# Side-chain changes at the interface of a nanobody with 3-deoxy-D-manno-octulosonic acid kinase

The target is 3-deoxy-D-manno-octulosonic acid kinase from Pasteurellaceae.

Target sequence, possibly a single domain of the enzyme: MTALLQTQKLAGETWQQIGRLIRQLHDLQICHTDLNAHNILVQHTEAKQKCWLLDFDKCGEKSGNFWKAENLTRLHRSFVKETKRMKIQFTEQNWAELMSGYHQNFNKKDK

Starting nanobody, numbered sequentially rather than by an antibody scheme: QVQLVESGGGLVQAGGSLRLSCAASGSIGSIDIMGWYRQAPGKQRDFLAVIFSSGGTRYADSVKGRFTISRDNAKNTAYLQMNSLKVEDTAVYYCAALIRGEYYNTYWGQGTQVTVSS

Modelled complex:
């Protein structure tokens, strides 16, 4: 993800999809203990960008909800750090879009 | 559309064993995560076990050593082998999956009842 962001901005919808990915992990009580900008892949398709997570060996179960906010804070710091270090195209608007996707309510009755 | 269907539940005596299956069907991409959860009446849904596409597994402490999760990628099926069952294992057991490219919804099965009698 970071290499792509050095040369491109991602659409707001893609940031929202990243938020949805993280929310689905958290809803399953799965914590990625090394959640950072480098562990998210974004792939261009003809019609849409798709995202997924790398390094599931760093995932584990956690109970409760307290760790979820800390997991997101770690990711946010990673994006801010890489803006300075690798000059990635990331702004606080993009973080707001990600958080919008994370908090978006989807109907679980669609199955 | 993806559907998850659990099977293998039923009534068993304490100390006994059951094997649950969760079959995923429909137009399925890669399944990154399959997991087992349970919910007893009046309680929150509890995590039991998860298996990743890499084959890595994680277990809740309450079932570690008694339950084993596995998957057959050719059949898009996850299994939960439950040994040394106790009365407190009585619950509805649910399968969940995270499917690559379909991150808008976590897919859940309808559940299968497991009842352990003394």
């Amino acid at each position: 993800m970071t290499a792509l962001l050095q040369t491109q901005k991602l659409a707001g919808e893609t940031w929202q999809q990243i938020g949805r990915l993280i929310r689905q992990l958290h809803d399953l009580q799965i914590c990625h203990t090394d959640l950072n900008a480098h562990n998210i892949l974004v792939q261009h398709t003809e019609a849409k960008q798709k995202c997924w997570l790398l390094d599931f060996d760093k995932c584990g179960e956690k109970s409760g909800n307290f760790w979820k906010a800390e997991n997101l804070t770690r990711l946010h710091r990673s994006f801010v750090k890489e803006t300075k270090r690798m000059k990635i195209q990331f702004t606080e608007q993009n973080w707001a879009e990600l958080m919008s996707g994370y908090h978006q309510n989807f109907n679980k009755k669609d199955k | 559309q993806v559907q998850l269907v659990e099977s293998g539940g039923g009534l068993v005596q304490a100390g006994g064993s059951l094997r649950l299956s969760c079959a995923a069907s429909g137009s399925i991409g890669s399944i990154d995560i399959m997991g087992w959860y349970r919910q007893a009446p009046g309680k929150q849904r509890d995590f039991l076990a998860v298996i990743f596409s890499s084959g890595g597994t994680r277990y809740a402490d309450s079932v570690k050593g008694r339950f084993t999760i596995s998957r057959d990628n050719a059949k898009n099926t996850a299994y939960l082998q439950m040994n040394s069952l106790k009365v407190e294992d009585t619950a509805v057991y649910y399968c969940a999956a995270l499917i690559r490219g379909e991150y808008y919804n976590t897919y859940w099965g309808q559940g299968t009842q497991v009842t352990v009698s003394s």

All structures and binding outcomes described here are computed predictions, not measurements.

## The surface around target Phe56

If you make Ile33Tyr in the starting binder, which is the first template, predicted binding to the target goes down. Ile33, in CDR1, lies against target Ile30 and Phe56, a nonpolar pair well suited to a compact aliphatic side chain. The mutant cannot be placed on the target with confidence, so its contacts are unknown. A long ring with a polar tip may simply not fit here, and isoleucine stays.

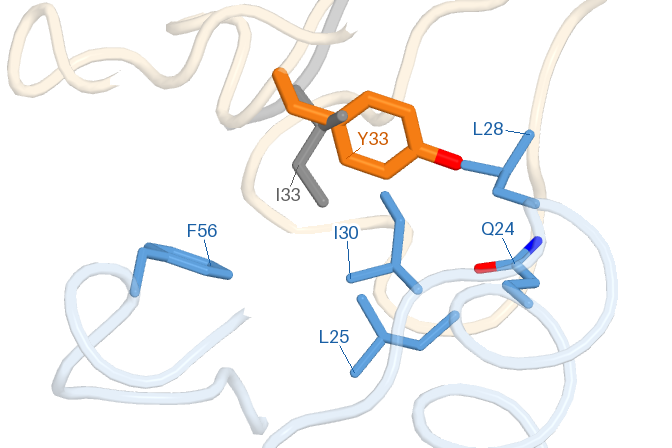
Ile33Tyr laid onto the template's pose near target Leu28, Ile30 and Phe56, with the old side chain gray, the new one orange and target residues blue. These views use one predicted model apiece and draw its polar contacts as dashes; the description keeps to bonds found in a majority of the models.

If Leu98Phe is engineered into CDR3, the target is predicted to find the binder an essentially unchanged partner. Leu98 rests against target Gln24, whereas the phenyl ring also reaches Leu25, Leu28 and Phe56. Elsewhere, binder Glu102 forms a salt bridge with target Lys48, and binder Thr106 gains hydrogen bonds to target Gln24. These additions look favorable but do not move the prediction, and the template keeps its leucine.

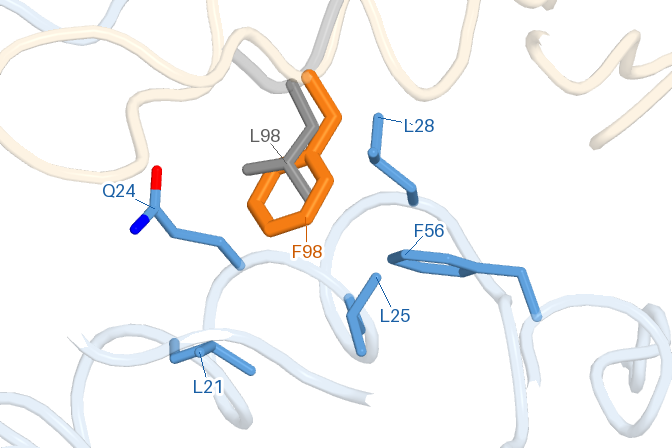
Leu98Phe with target Leu21, Gln24, Leu25, Leu28 and Phe56.

## The target's strands and the loops facing them

The modelled interaction made by the Arg100Asn mutant gains strength over the template. Arg100, in CDR3, only lies against target Trp52. Asparagine keeps that contact and adds a hydrogen bond to the backbone of target Cys51. Binder Gly101 now bonds through its backbone to target Lys50, while binder Ser30 and Phe52 meet target Trp52 and Ile30, respectively. A short, neutral amide probably suits this strand because it can pair with the backbone without bringing a positive charge close to Lys50. The mutant becomes the template.

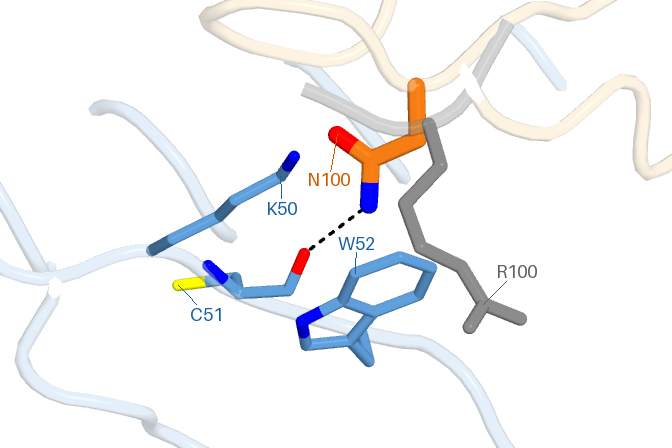
Arg100Asn with target Lys50, Cys51 and Trp52.

If you make Ser30Arg/Arg58Glu in this binder, predicted binding falls sharply. At position 30, in CDR1, arginine contacts target Trp52 just as serine does. In CDR2, Arg58 donates hydrogen bonds to the backbone of target Asp57 and Cys59 and lies over Gly60, but glutamate retains only the Gly60 contact. Binder Thr106 also loses a hydrogen bond to target Gln24. A carboxylate cannot donate to backbone carbonyls and may be repelled by target Asp57 and Glu61, although the paired changes prevent assigning the loss to position 58 alone. Neither is kept.

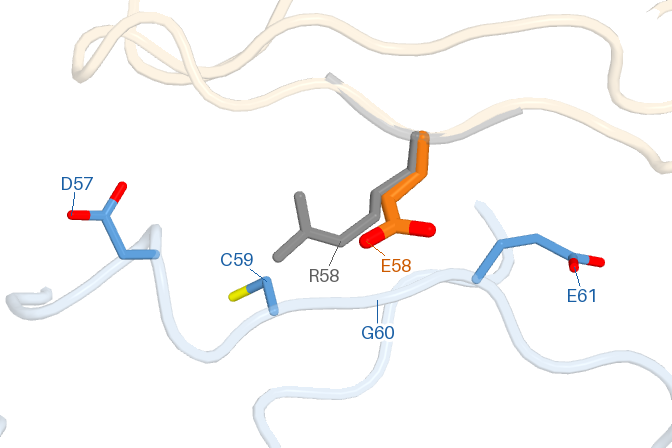
Arg58Glu with target Asp57, Cys59, Gly60 and Glu61.

If Gly29Tyr is engineered into CDR1, the target is expected to find the binder a much looser partner. Neither residue makes a lasting contact with the target, so the effect appears indirect. Binder Ser30 and Asn100 both leave target Trp52, and Asn100 loses its bond to Cys51, although binder Ile33 and Tyr104 pick up target Leu28 and Cys51, respectively. Glycine may allow a loop shape that a bulky residue cannot adopt, and it remains in the template.

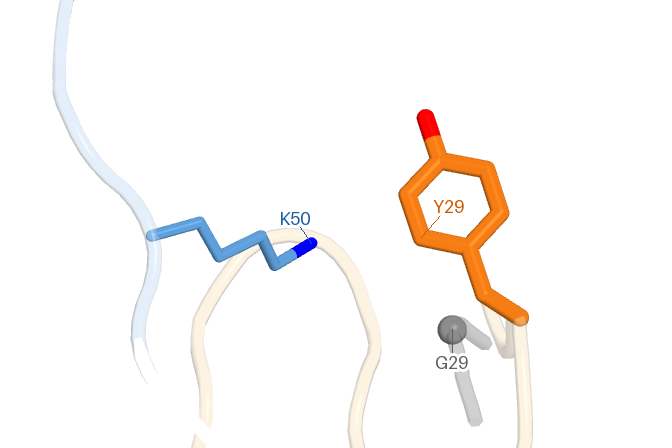
Gly29Tyr with target Lys50.

The modelled interaction made by the Gly29Tyr/Gly56Ser mutant loses strength against the template. Tyr29 again finds no steady partner. In CDR2, where Gly56 has no stable contact, serine forms a hydrogen bond to target Asp57, and binder Asn105 gains one to target Gln24. However, the contacts from binder Ser30 to target Trp52, Asn100 to Cys51 and Glu102 to Lys48 disappear. The decline is milder than with Gly29Tyr alone, suggesting that the serine partly compensates, but the pair is discarded.

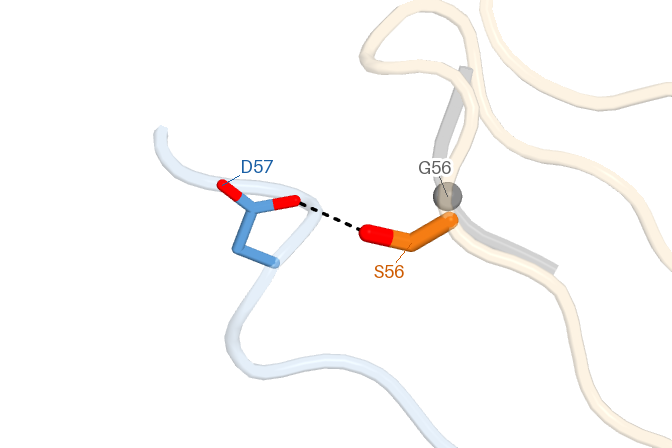
Gly56Ser with target Asp57.

If you make Gly29Tyr/Ser30Arg in this binder, computed binding drops steeply. Tyr29 still has no stable contact, and Arg30 only grazes target Trp52, against which the serine sits. Binder Asn100 loses both target Cys51 and Trp52, and the salt bridge from binder Glu102 to target Lys48 is gone. Enlarging CDR1 here seems to disturb the neighboring CDR3, and the template is unchanged.

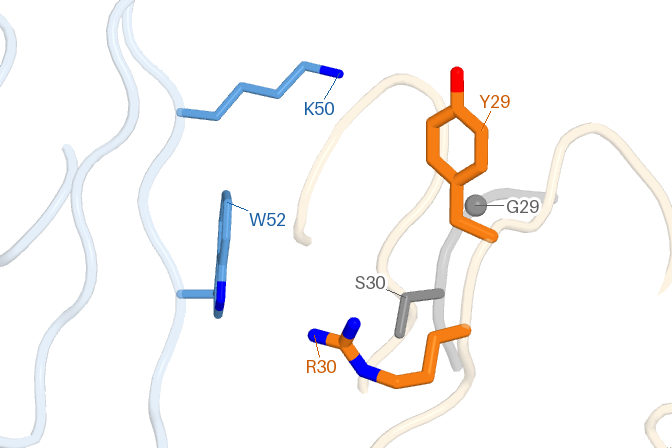
Gly29Tyr/Ser30Arg with target Lys50 and Trp52.

## Contacts near target Gln24 and Trp52

If Asn105Thr is engineered into CDR3, the target is predicted to find the binder a tighter partner. Asn105 makes a backbone hydrogen bond to target Gln24, whereas threonine only brushes that residue, so the contacts do not explain the gain. One possibility is that a β-branched side chain steadies an extended stretch of the loop. Thr105 joins Asn100 in the template.

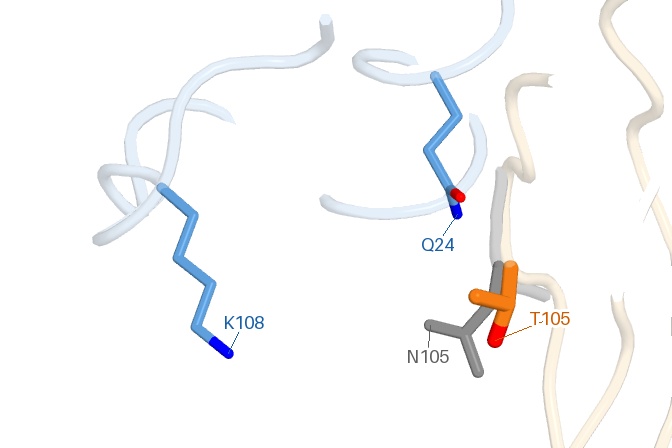
Asn105Thr with target Gln24 and Lys108.

The modelled interaction made by Gly29Tyr/Ser30Arg on this new background loses strength against the template. This time Tyr29, unlike the glycine, reaches target Trp52, and Arg30 preserves the serine's contact with the same ring. With no contact lost elsewhere, the decline has no evident source at the interface, though it would fit a cost in loop conformation. The pair is not retained.

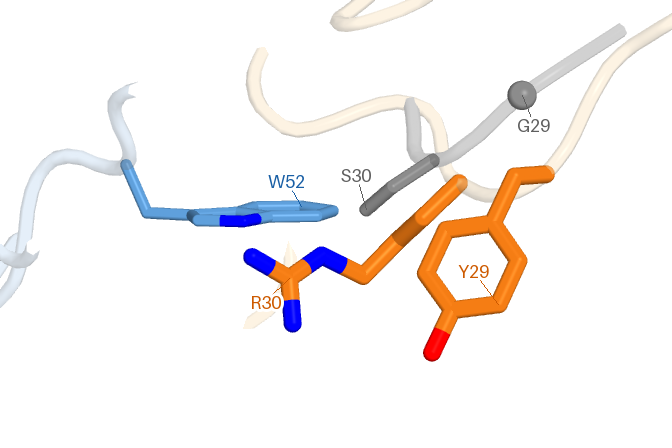
Gly29Tyr/Ser30Arg with target Trp52.

If you make Gly29Tyr alone in the Thr105 template, predicted binding goes down steeply. The tyrosine merely skims target Lys50, while binder Ser30 loses target Trp52 and binder Asn100 loses its bond to the Cys51 backbone. Every mutant carrying Tyr29 thus fares worse than its template, which suggests that a residue with no steady contact of its own can still matter by shaping its loop. Gly29 stays.

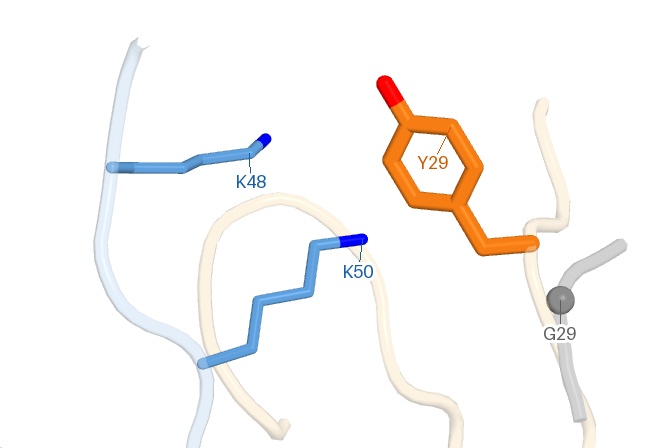
Gly29Tyr with target Lys48 and Lys50.

## CDR3 along the target helix

If Ala96Ile/Leu98Phe is engineered into CDR3, the target is expected to find the binder a tighter partner. Ala96 scarcely reaches target Leu28, whereas isoleucine sits against it. Phe98 extends the leucine's contact with target Gln24 to Leu25 and Phe56. Binder Asn100 also gains target Lys50, while binder Phe52 loses target Ile30. The larger side chains probably fill space over this nonpolar face of the helix. Leu98Phe alone is neutral on the starting binder, so Ile96 may supply the gain or the two may cooperate, but Ala96Ile is never tested alone. Both enter the template.

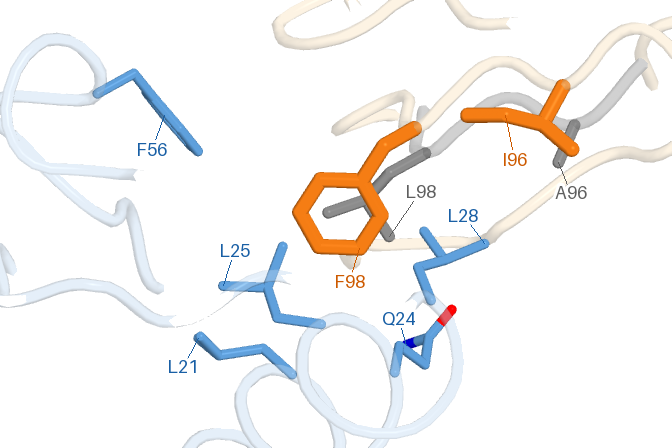
Ala96Ile/Leu98Phe with target Leu21, Gln24, Leu25, Leu28 and Phe56.

The modelled interaction made by the Glu102Asp/Tyr104Asn mutant loses a great deal of strength against the template, and the binder shifts on the target. In the template, Glu102 only lightly touches target Gln17, Lys48 and Lys50. Tyr104 is well embedded, lying against target Leu21 and Trp52, bonding through its backbone to Gln24 and making a hydrogen bond to the Leu53 backbone.

In the mutant, Asp102 makes a backbone bond to target Gln24, and Asn104 has only glancing contact with target Arg20, Gln24 and Phe106. Binder Phe98 and Asn100 find target Leu21 and Leu53, respectively, but binder Ser30, Arg58 and Asn100 lose target Trp52, Gly60 and Lys50 in turn. Removal of an aromatic anchor is a plausible cause, though it cannot be separated from the change at 102. Both are set aside.

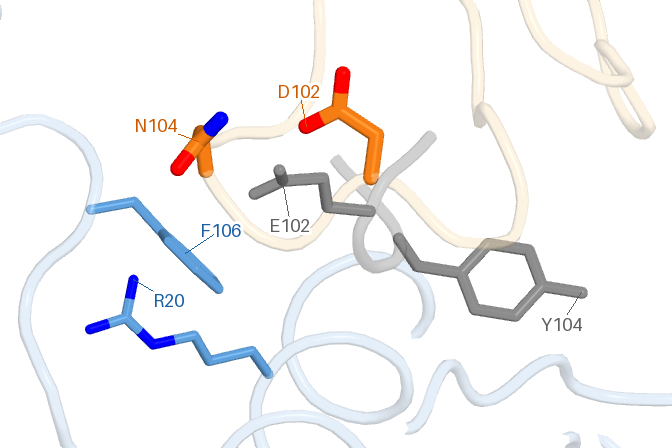
Glu102Asp/Tyr104Asn near target Arg20 and Phe106, with the previous binder laid onto the new pose.

If you make Ile96Leu in this binder, predicted binding goes down. Both isomers contact target Leu28, so the contacts do not account for the difference. Isoleucine branches closer to the backbone, which may fit the space better or favor the strand conformation at the base of CDR3. Hydrophobicity alone appears insufficient, and Ile96 is retained.

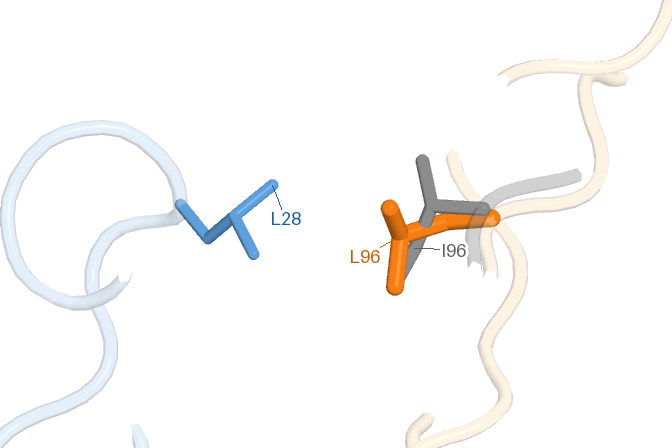
Ile96Leu with target Leu28.

## Polar contacts at target Asp57 and Lys50

If Gly56Lys/Gly101Tyr is engineered into this binder, the target is predicted to find it a far looser partner. Gly56, in CDR2, hardly touches target Asp57, whereas lysine lies along it and bonds to its backbone. Binder Arg58 loses its own bond to that backbone, so the lysine may merely displace an existing donor. In CDR3, Tyr101 keeps the glycine's backbone bond to target Lys50 without adding a contact, and binder Asn100 loses its hold on that lysine. Either change could be responsible, and both glycines stay.

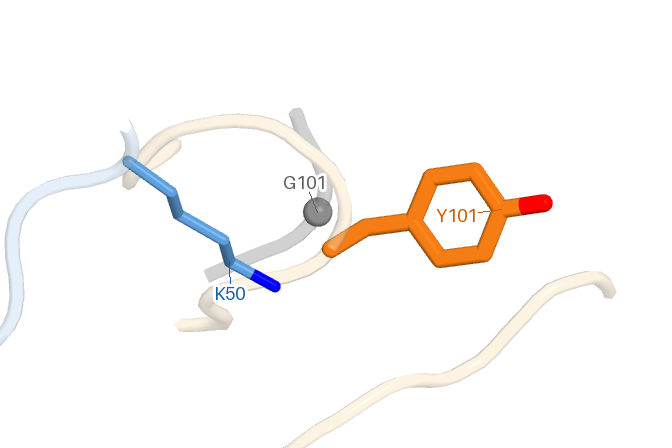
Gly101Tyr with target Lys50.

The modelled interaction made by the Ser54Arg mutant is much weaker than that of the template. Ser54, in CDR2, forms a hydrogen bond to target Asp57. Arginine offers a complementary charge but makes no lasting contact, and binder Asn100 again parts from target Lys50. The site probably needs a short donor at the correct distance, which a long side chain overshoots. Serine is kept.

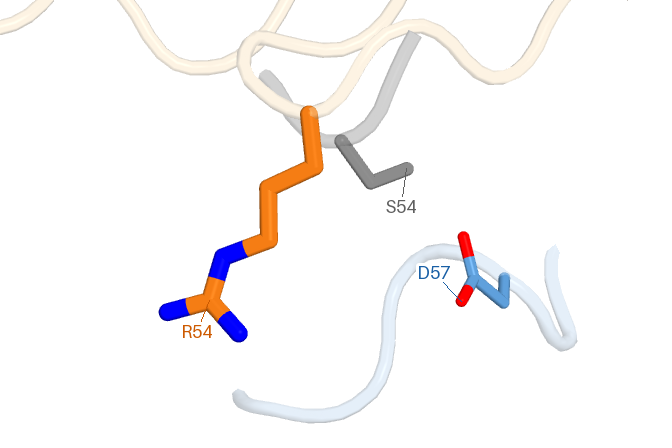
Ser54Arg with target Asp57.

If you make Asn100Ser in this binder, computed binding drops sharply. Serine still touches target Trp52 but lacks the asparagine's contact with Lys50 and its hydrogen bond to the Cys51 backbone. Arginine also contacts only Trp52, so the position seems to require the particular reach and geometry of the amide, with serine too short and arginine too long. The template keeps Asn100.

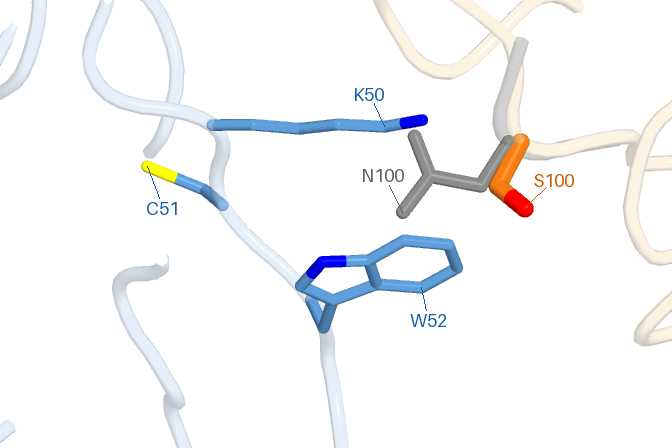
Asn100Ser with target Lys50, Cys51 and Trp52.

## The assembled interface

The best design overall is Ala96Ile/Leu98Phe/Arg100Asn/Asn105Thr, with all of its changes in CDR3. It is predicted to bind far better than the starting nanobody, and its interface is modelled with confidence.

Its sequence is: QVQLVESGGGLVQAGGSLRLSCAASGSIGSIDIMGWYRQAPGKQRDFLAVIFSSGGTRYADSVKGRFTISRDNAKNTAYLQMNSLKVEDTAVYYCIAFINGEYYTTYWGQGTQVTVSS

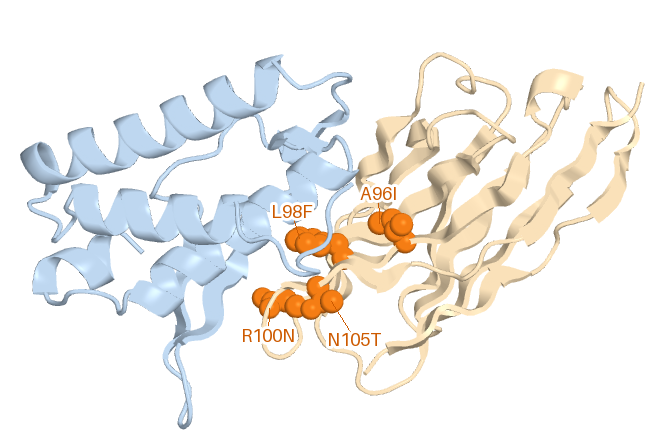
The whole final complex, with the target pale blue, the binder pale orange and the side chains that differ from the start shown as orange spheres.

The predictions favor a binder that covers target Leu25, Leu28, Ile30 and Phe56 with closely fitted nonpolar side chains: isoleucine at 33 and 96, accompanied by phenylalanine at 98. Binder Tyr37, Phe52 and Trp108 also lie on this surface, although they are never varied. Aromatic Tyr104 bridges target Leu21 and Trp52, and threonine is preferred to asparagine beside it at 105. Around this core, the predictions favor polar groups of the proper length: binder Asn100 for the target's Cys51 backbone, Ser54 for its Asp57, and Arg58 for the backbone of its Asp57 and Cys59.

They disfavor tyrosine in place of binder Gly29 or Ile33, leucine at 96, arginine at 54, and either arginine or serine at 100. On the weaker evidence of paired changes, they also argue against an acid at 58, loss of the ring at 104, and bulky replacements for Gly56 and Gly101 together. Across this surface, side-chain shape and reach appear to matter more than added bulk or charge.